A nanobody against a TetR family regulator

The starting design is a nanobody that rests its CDR1 and CDR3 loops against a largely helical surface of its target, a TetR family transcriptional regulator from Actinomycetes. All structures and effects on binding described here come from computation, not from experiment.

Target sequence: MSAVGPSTKRYPKGEAKRQEILSAALTVLERDGEAGASMRVIAKEAGISLAGLMHYFPTRDVLLTEIQRDADAKVEELYGNSIAEIDPGELLAQAMLDKARKPGSGTVYLSLAAAAAVDPAHPAGVYLRDRYEKIRALIADYVRNRQADARVPAHVDPDFVATALIAAADGIQIQWMSDPSIDMGAHMRRVWERLLT

Starting nanobody: QVQLQESGGGLVQAGGSLRLSCAASGYTFGFRAMGWYRQAPGKEREFVAAIKSSGSTKYADSVKGRFTISRDNAKNTVYLQMNSLKPEDTAVYYCAAASLFSSLDMSYWGQGTQVTVSS

Numbering runs sequentially along each chain, without an antibody scheme. In CDR1, Tyr27 and Phe31 lie against target Ile86, while Arg32 reaches target Gln94 and Asp98. CDR3 sets Leu100 and Phe101 beside target Ala95, then continues past target Arg101 and Lys102. This design is the running best at the outset.

The first variant carries Leu100Gly in CDR3, and computed binding goes down sharply. The leucine packs against target Gln94 and Ala95, and its backbone hydrogen-bonds to target Tyr79 and Asp98. With glycine, the nanobody cannot be placed with confidence. Losing the side chain probably both removes packing and loosens the bonded backbone.

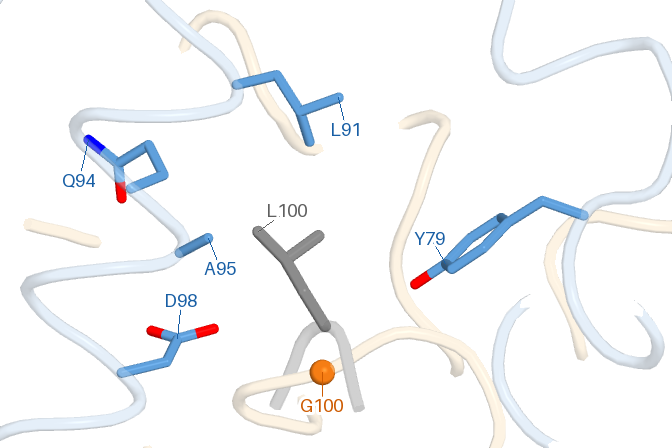
Leu100Gly is laid onto the earlier pose, with the old side chain gray, the new residue orange, and target Tyr79, Leu91, Gln94, Ala95 and Asp98 blue. These views use one predicted model apiece and draw its polar contacts as dashes; the description keeps to bonds found in a majority of the models.

Arg32Tyr, in CDR1, sends computed binding far down. The arginine hydrogen-bonds to target Gln94 and forms a salt bridge with target Asp98. No dependable pose emerges for the variant, but a neutral ring cannot supply that charge pairing, which is a likely cause.

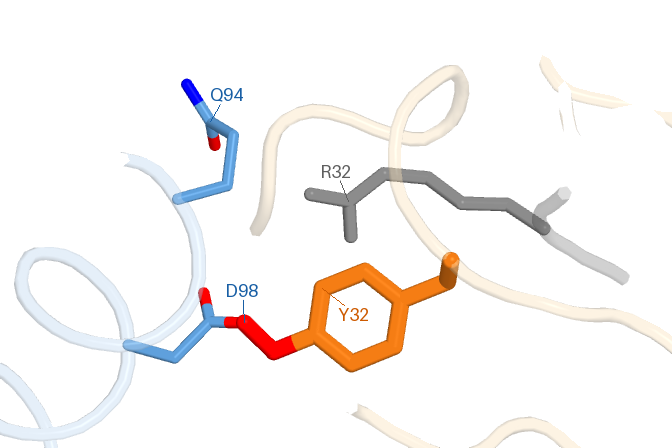
Arg32Tyr is shown beside target Gln94 and Asp98.

With Tyr108His in CDR3, computed binding goes down. Tyrosine hydrogen-bonds to target Asp98 while lying against target Arg101. The shorter histidine may be unable to do both, although its own contacts are uncertain.

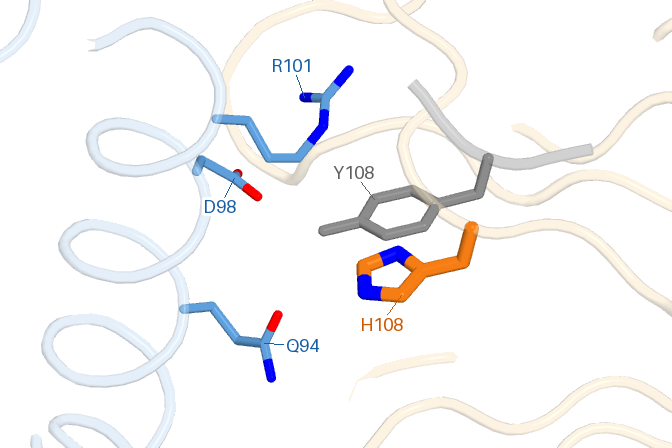
Tyr108His appears with target Gln94, Asp98 and Arg101.

The CDR3 replacement Ser103Phe brings computed binding down. The serine only grazes target Leu78. A phenyl ring might seem a good partner for leucine, yet the variant has no reliable pose. The loop may lack room for it.

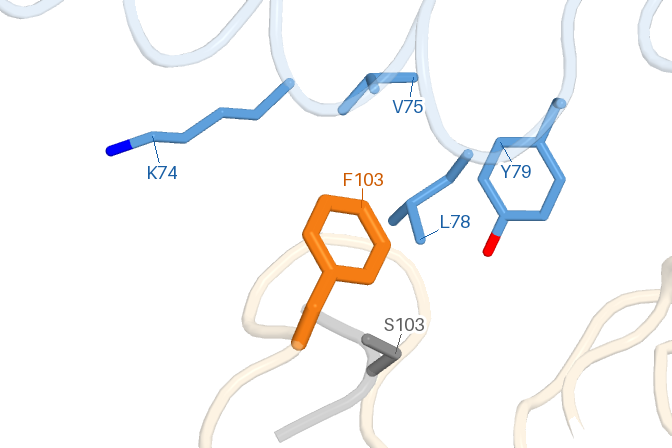
Ser103Phe is laid onto the earlier pose near target Lys74, Val75, Leu78 and Tyr79.

For Gly30Ser, in CDR1, computed binding goes down steeply. The glycine has no lasting contact with the target and the variant's placement is unresolved, so contacts do not explain the loss. Glycine permits backbone angles that other residues resist, and the loop may depend on them.

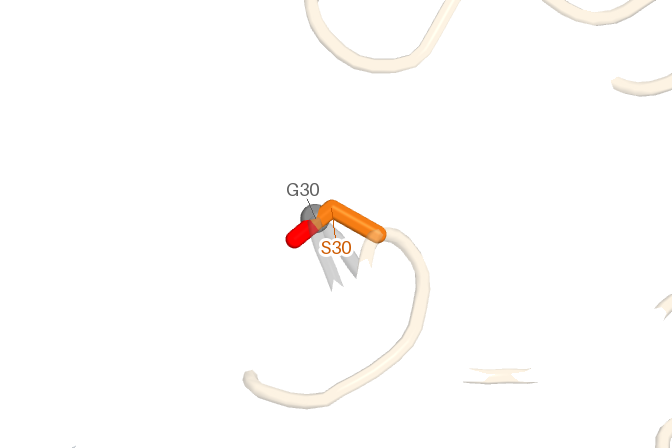
Gly30Ser is shown with no target residue close enough to draw.

With Leu104Thr in CDR3, computed binding goes up. Neither side chain touches the target steadily, so the contacts offer no reason, though a smaller, more polar residue may suit the loop itself. This variant becomes the running best.

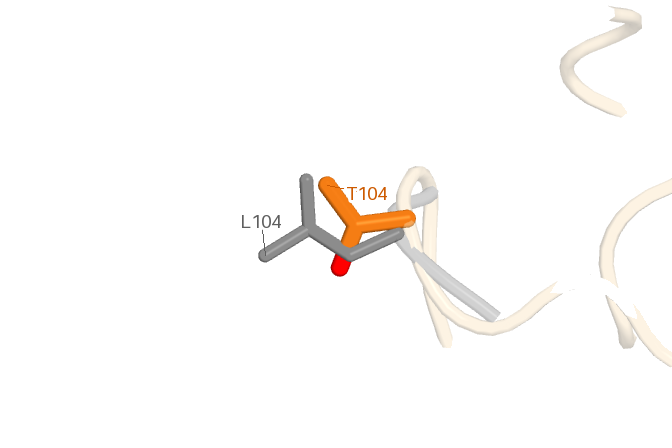
Leu104Thr appears without target residues, none being near enough to draw.

Leu100Tyr, made on the Thr104 background, drives computed binding far down. In the running best, this CDR3 leucine fits against target Gln94, Ala95 and Asp98 and retains its backbone hydrogen bonds. Tyrosine yields no trustworthy pose. Together with the glycine result, this suggests a space suited to a medium-sized aliphatic side chain.

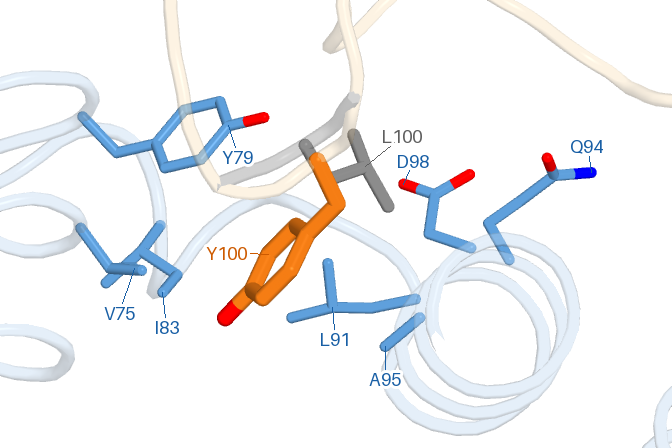
Leu100Tyr is shown among target residues including Tyr79, Leu91, Gln94, Ala95 and Asp98.

At the neighbouring CDR3 position, Phe101Lys takes computed binding down by a wide margin. The ring contacts target Val75, Ala95, Asp98 and Lys99, whereas the lysine variant cannot be placed reliably. A flexible, charged side chain presumably covers the nonpolar valine and alanine poorly.

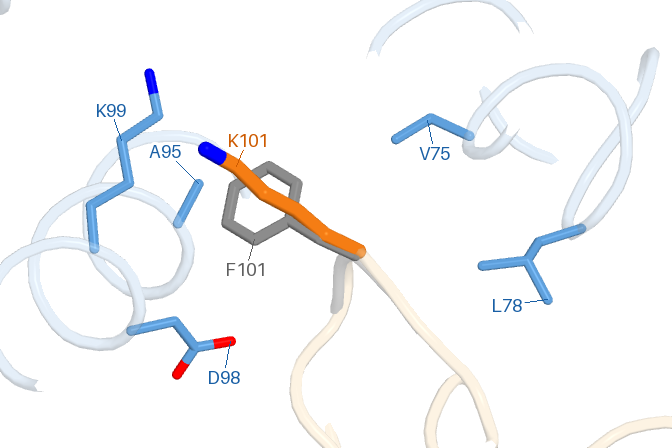
Phe101Lys is laid onto the earlier pose beside target Val75, Leu78, Ala95, Asp98 and Lys99.

When CDR3 receives Asp105Gly, computed binding goes down sharply. The aspartate forms a salt bridge with target Lys102, and with glycine the pose is uncertain. Either the lost charge or a more flexible loop could be responsible, and this replacement does not separate the two.

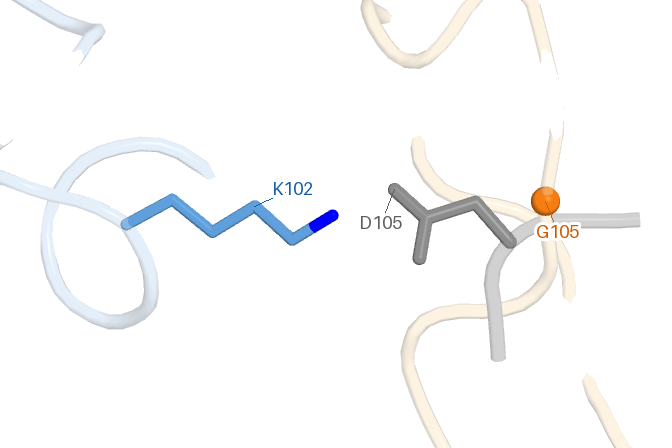
Asp105Gly is shown with target Lys102.

Further along CDR3, Ser107Tyr moves computed binding up. Serine offers only a backbone hydrogen bond to target Arg101. Tyrosine keeps it and also lies against target Asp98, Arg101 and Lys102. Aromatic rings pair well with the long, positively charged side chains of arginine and lysine, and the added packing apparently outweighs the accompanying loss of the salt bridge from binder Asp105 to target Lys102. The running best now carries Thr104 and Tyr107.

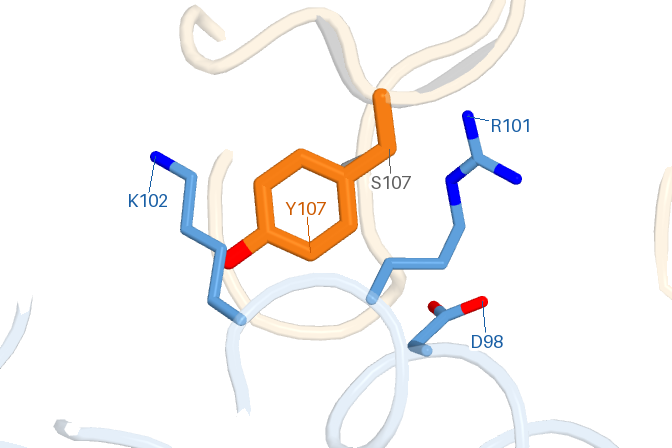
Ser107Tyr appears beside target Asp98, Arg101 and Lys102.

At the same position, Tyr107Asp brings computed binding down. Aspartate retains the backbone hydrogen bond and packing with target Arg101 but gives up the ring's contacts with target Asp98 and Lys102. Binder Asp105 recovers its salt bridge, and binder Leu100 again packs against target Asp98, yet these gains do not compensate. Broad coverage seems to matter more here than negative charge, and Tyr107 stays.

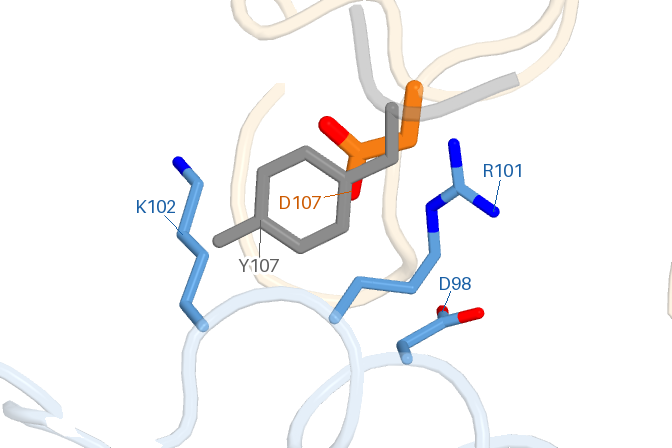
Tyr107Asp is shown with target Asp98, Arg101 and Lys102.

Arg32Tyr is tried again, now alongside Thr104 and Tyr107, and computed binding goes down steeply. The CDR1 arginine still pairs with target Asp98 in the running best, and tyrosine again leaves the pose unresolved. The same result on two backgrounds strengthens the inference that this salt bridge anchors the nanobody.

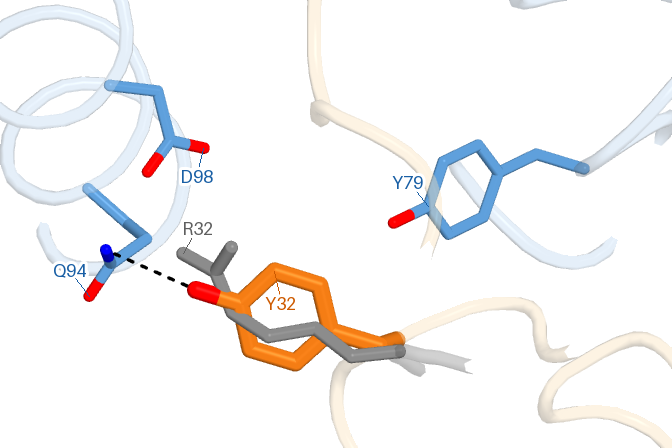
Arg32Tyr appears with target Tyr79, Gln94 and Asp98.

With Tyr108Asp in CDR3, computed binding goes down. The aspartate forms a salt bridge with target Arg101, but it also puts a negative charge close to target Asp98, the tyrosine's former hydrogen-bond partner. The nanobody shifts: its Phe31 gains contact with target Gln94, and its Ala98 and Leu100 make new contacts with target Tyr79, while its Tyr27 leaves target Ile86 and Asp87. Repulsion probably contributes, but since histidine also fares worse, the tyrosine's reach and packing seem valuable in themselves.

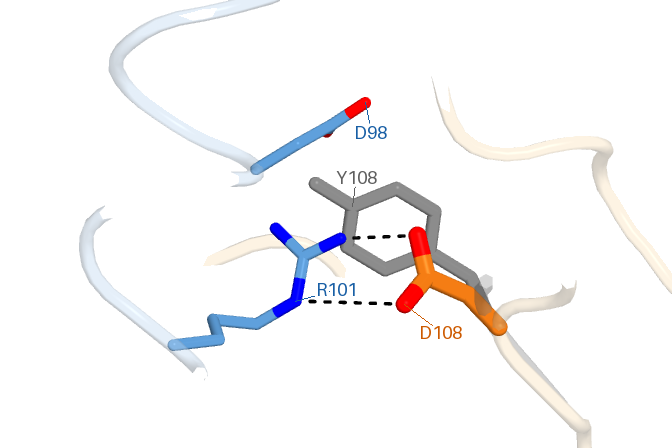
Tyr108Asp is shown near target Asp98 and Arg101, with the old binder laid onto the new pose.

The CDR1 replacement Thr28His sends computed binding up. Where threonine rests against target Gln94, histidine engages target Glu90 and Gln94 through backbone hydrogen bonds. The pose shifts, so that binder Tyr27 trades target Ile86 and Asp87 for Gln94 and Leu97, and binder Gly26 gains a backbone hydrogen bond to target Arg189. The benefit may come from reseating the loop along the helix more than from the histidine ring itself. His28 joins Thr104 and Tyr107 in the running best.

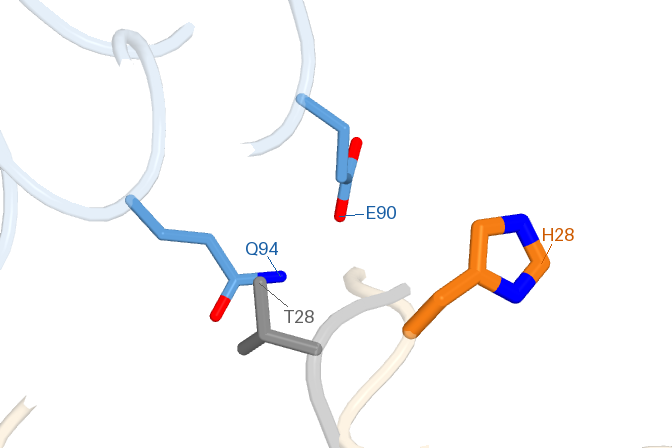
Thr28His appears beside target Glu90 and Gln94.

On this background, Gly30Lys in CDR1 pushes computed binding far down. The glycine still makes no persistent target contact, and the variant gives no dependable pose to interpret. That both small serine and long lysine are costly points toward a need for glycine's backbone freedom.

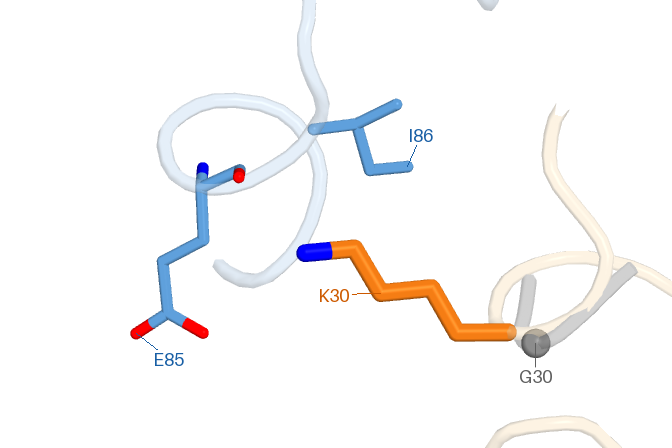
Gly30Lys is laid onto the earlier pose near target Glu85 and Ile86.

For Phe101Arg, in CDR3, computed binding goes down sharply. In the running best the ring packs only against target Val75, yet with arginine the nanobody can no longer be placed with confidence. As with lysine, a positive charge appears to be a poor substitute for a hydrophobic ring.

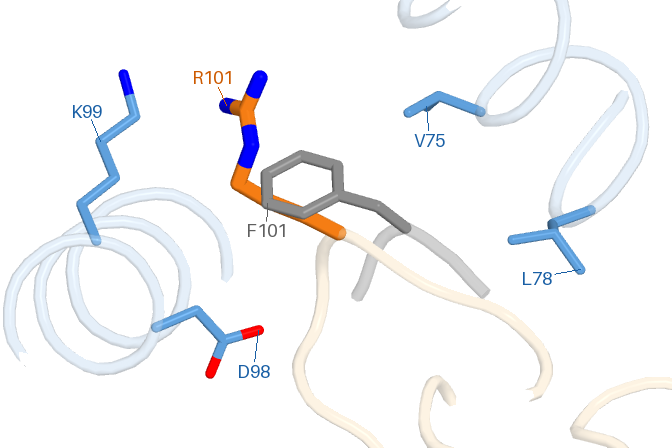
Phe101Arg is laid onto the earlier pose beside target Val75, Leu78, Asp98 and Lys99.

The best design overall combines Thr28His, Leu104Thr and Ser107Tyr. Its computed binding is far above that of the starting design, and its interface is predicted with moderate confidence.

Final nanobody: QVQLQESGGGLVQAGGSLRLSCAASGYHFGFRAMGWYRQAPGKEREFVAAIKSSGSTKYADSVKGRFTISRDNAKNTVYLQMNSLKPEDTAVYYCAAASLFSSTDMYYWGQGTQVTVSS

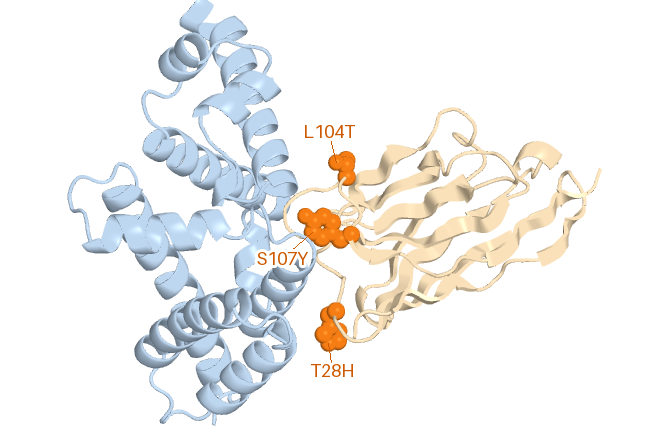
The whole final complex is shown with the target pale blue, the binder pale orange, and the side chains changed by Thr28His, Leu104Thr and Ser107Tyr as orange spheres.

The predictions favor a binder centred on the target helix that bears Gln94, Asp98 and Arg101. Target Asp98 is best met by a positive charge from binder Arg32 and hydrogen bonds from binder Tyr108 and the Leu100 backbone. Next to these, the binder needs hydrophobic side chains: a leucine-sized one at 100 against target Leu91, Gln94 and Ala95, and a ring at 101 against target Val75. Tyrosine at binder position 107 extends coverage over target Arg101 and Lys102, and histidine at 28 goes with a CDR1 seated along target Glu90 and Gln94.

The predictions also favor binder Gly30, Ser103, Thr104 and Asp105, perhaps for loop shape, since none is a steady contact in the final interface. They disfavor glycine or tyrosine at binder position 100, positive charge at 101, aspartate at 107 or 108, histidine at 108, a bulky ring at 103, glycine at 105, and the loss of either Gly30 or Arg32.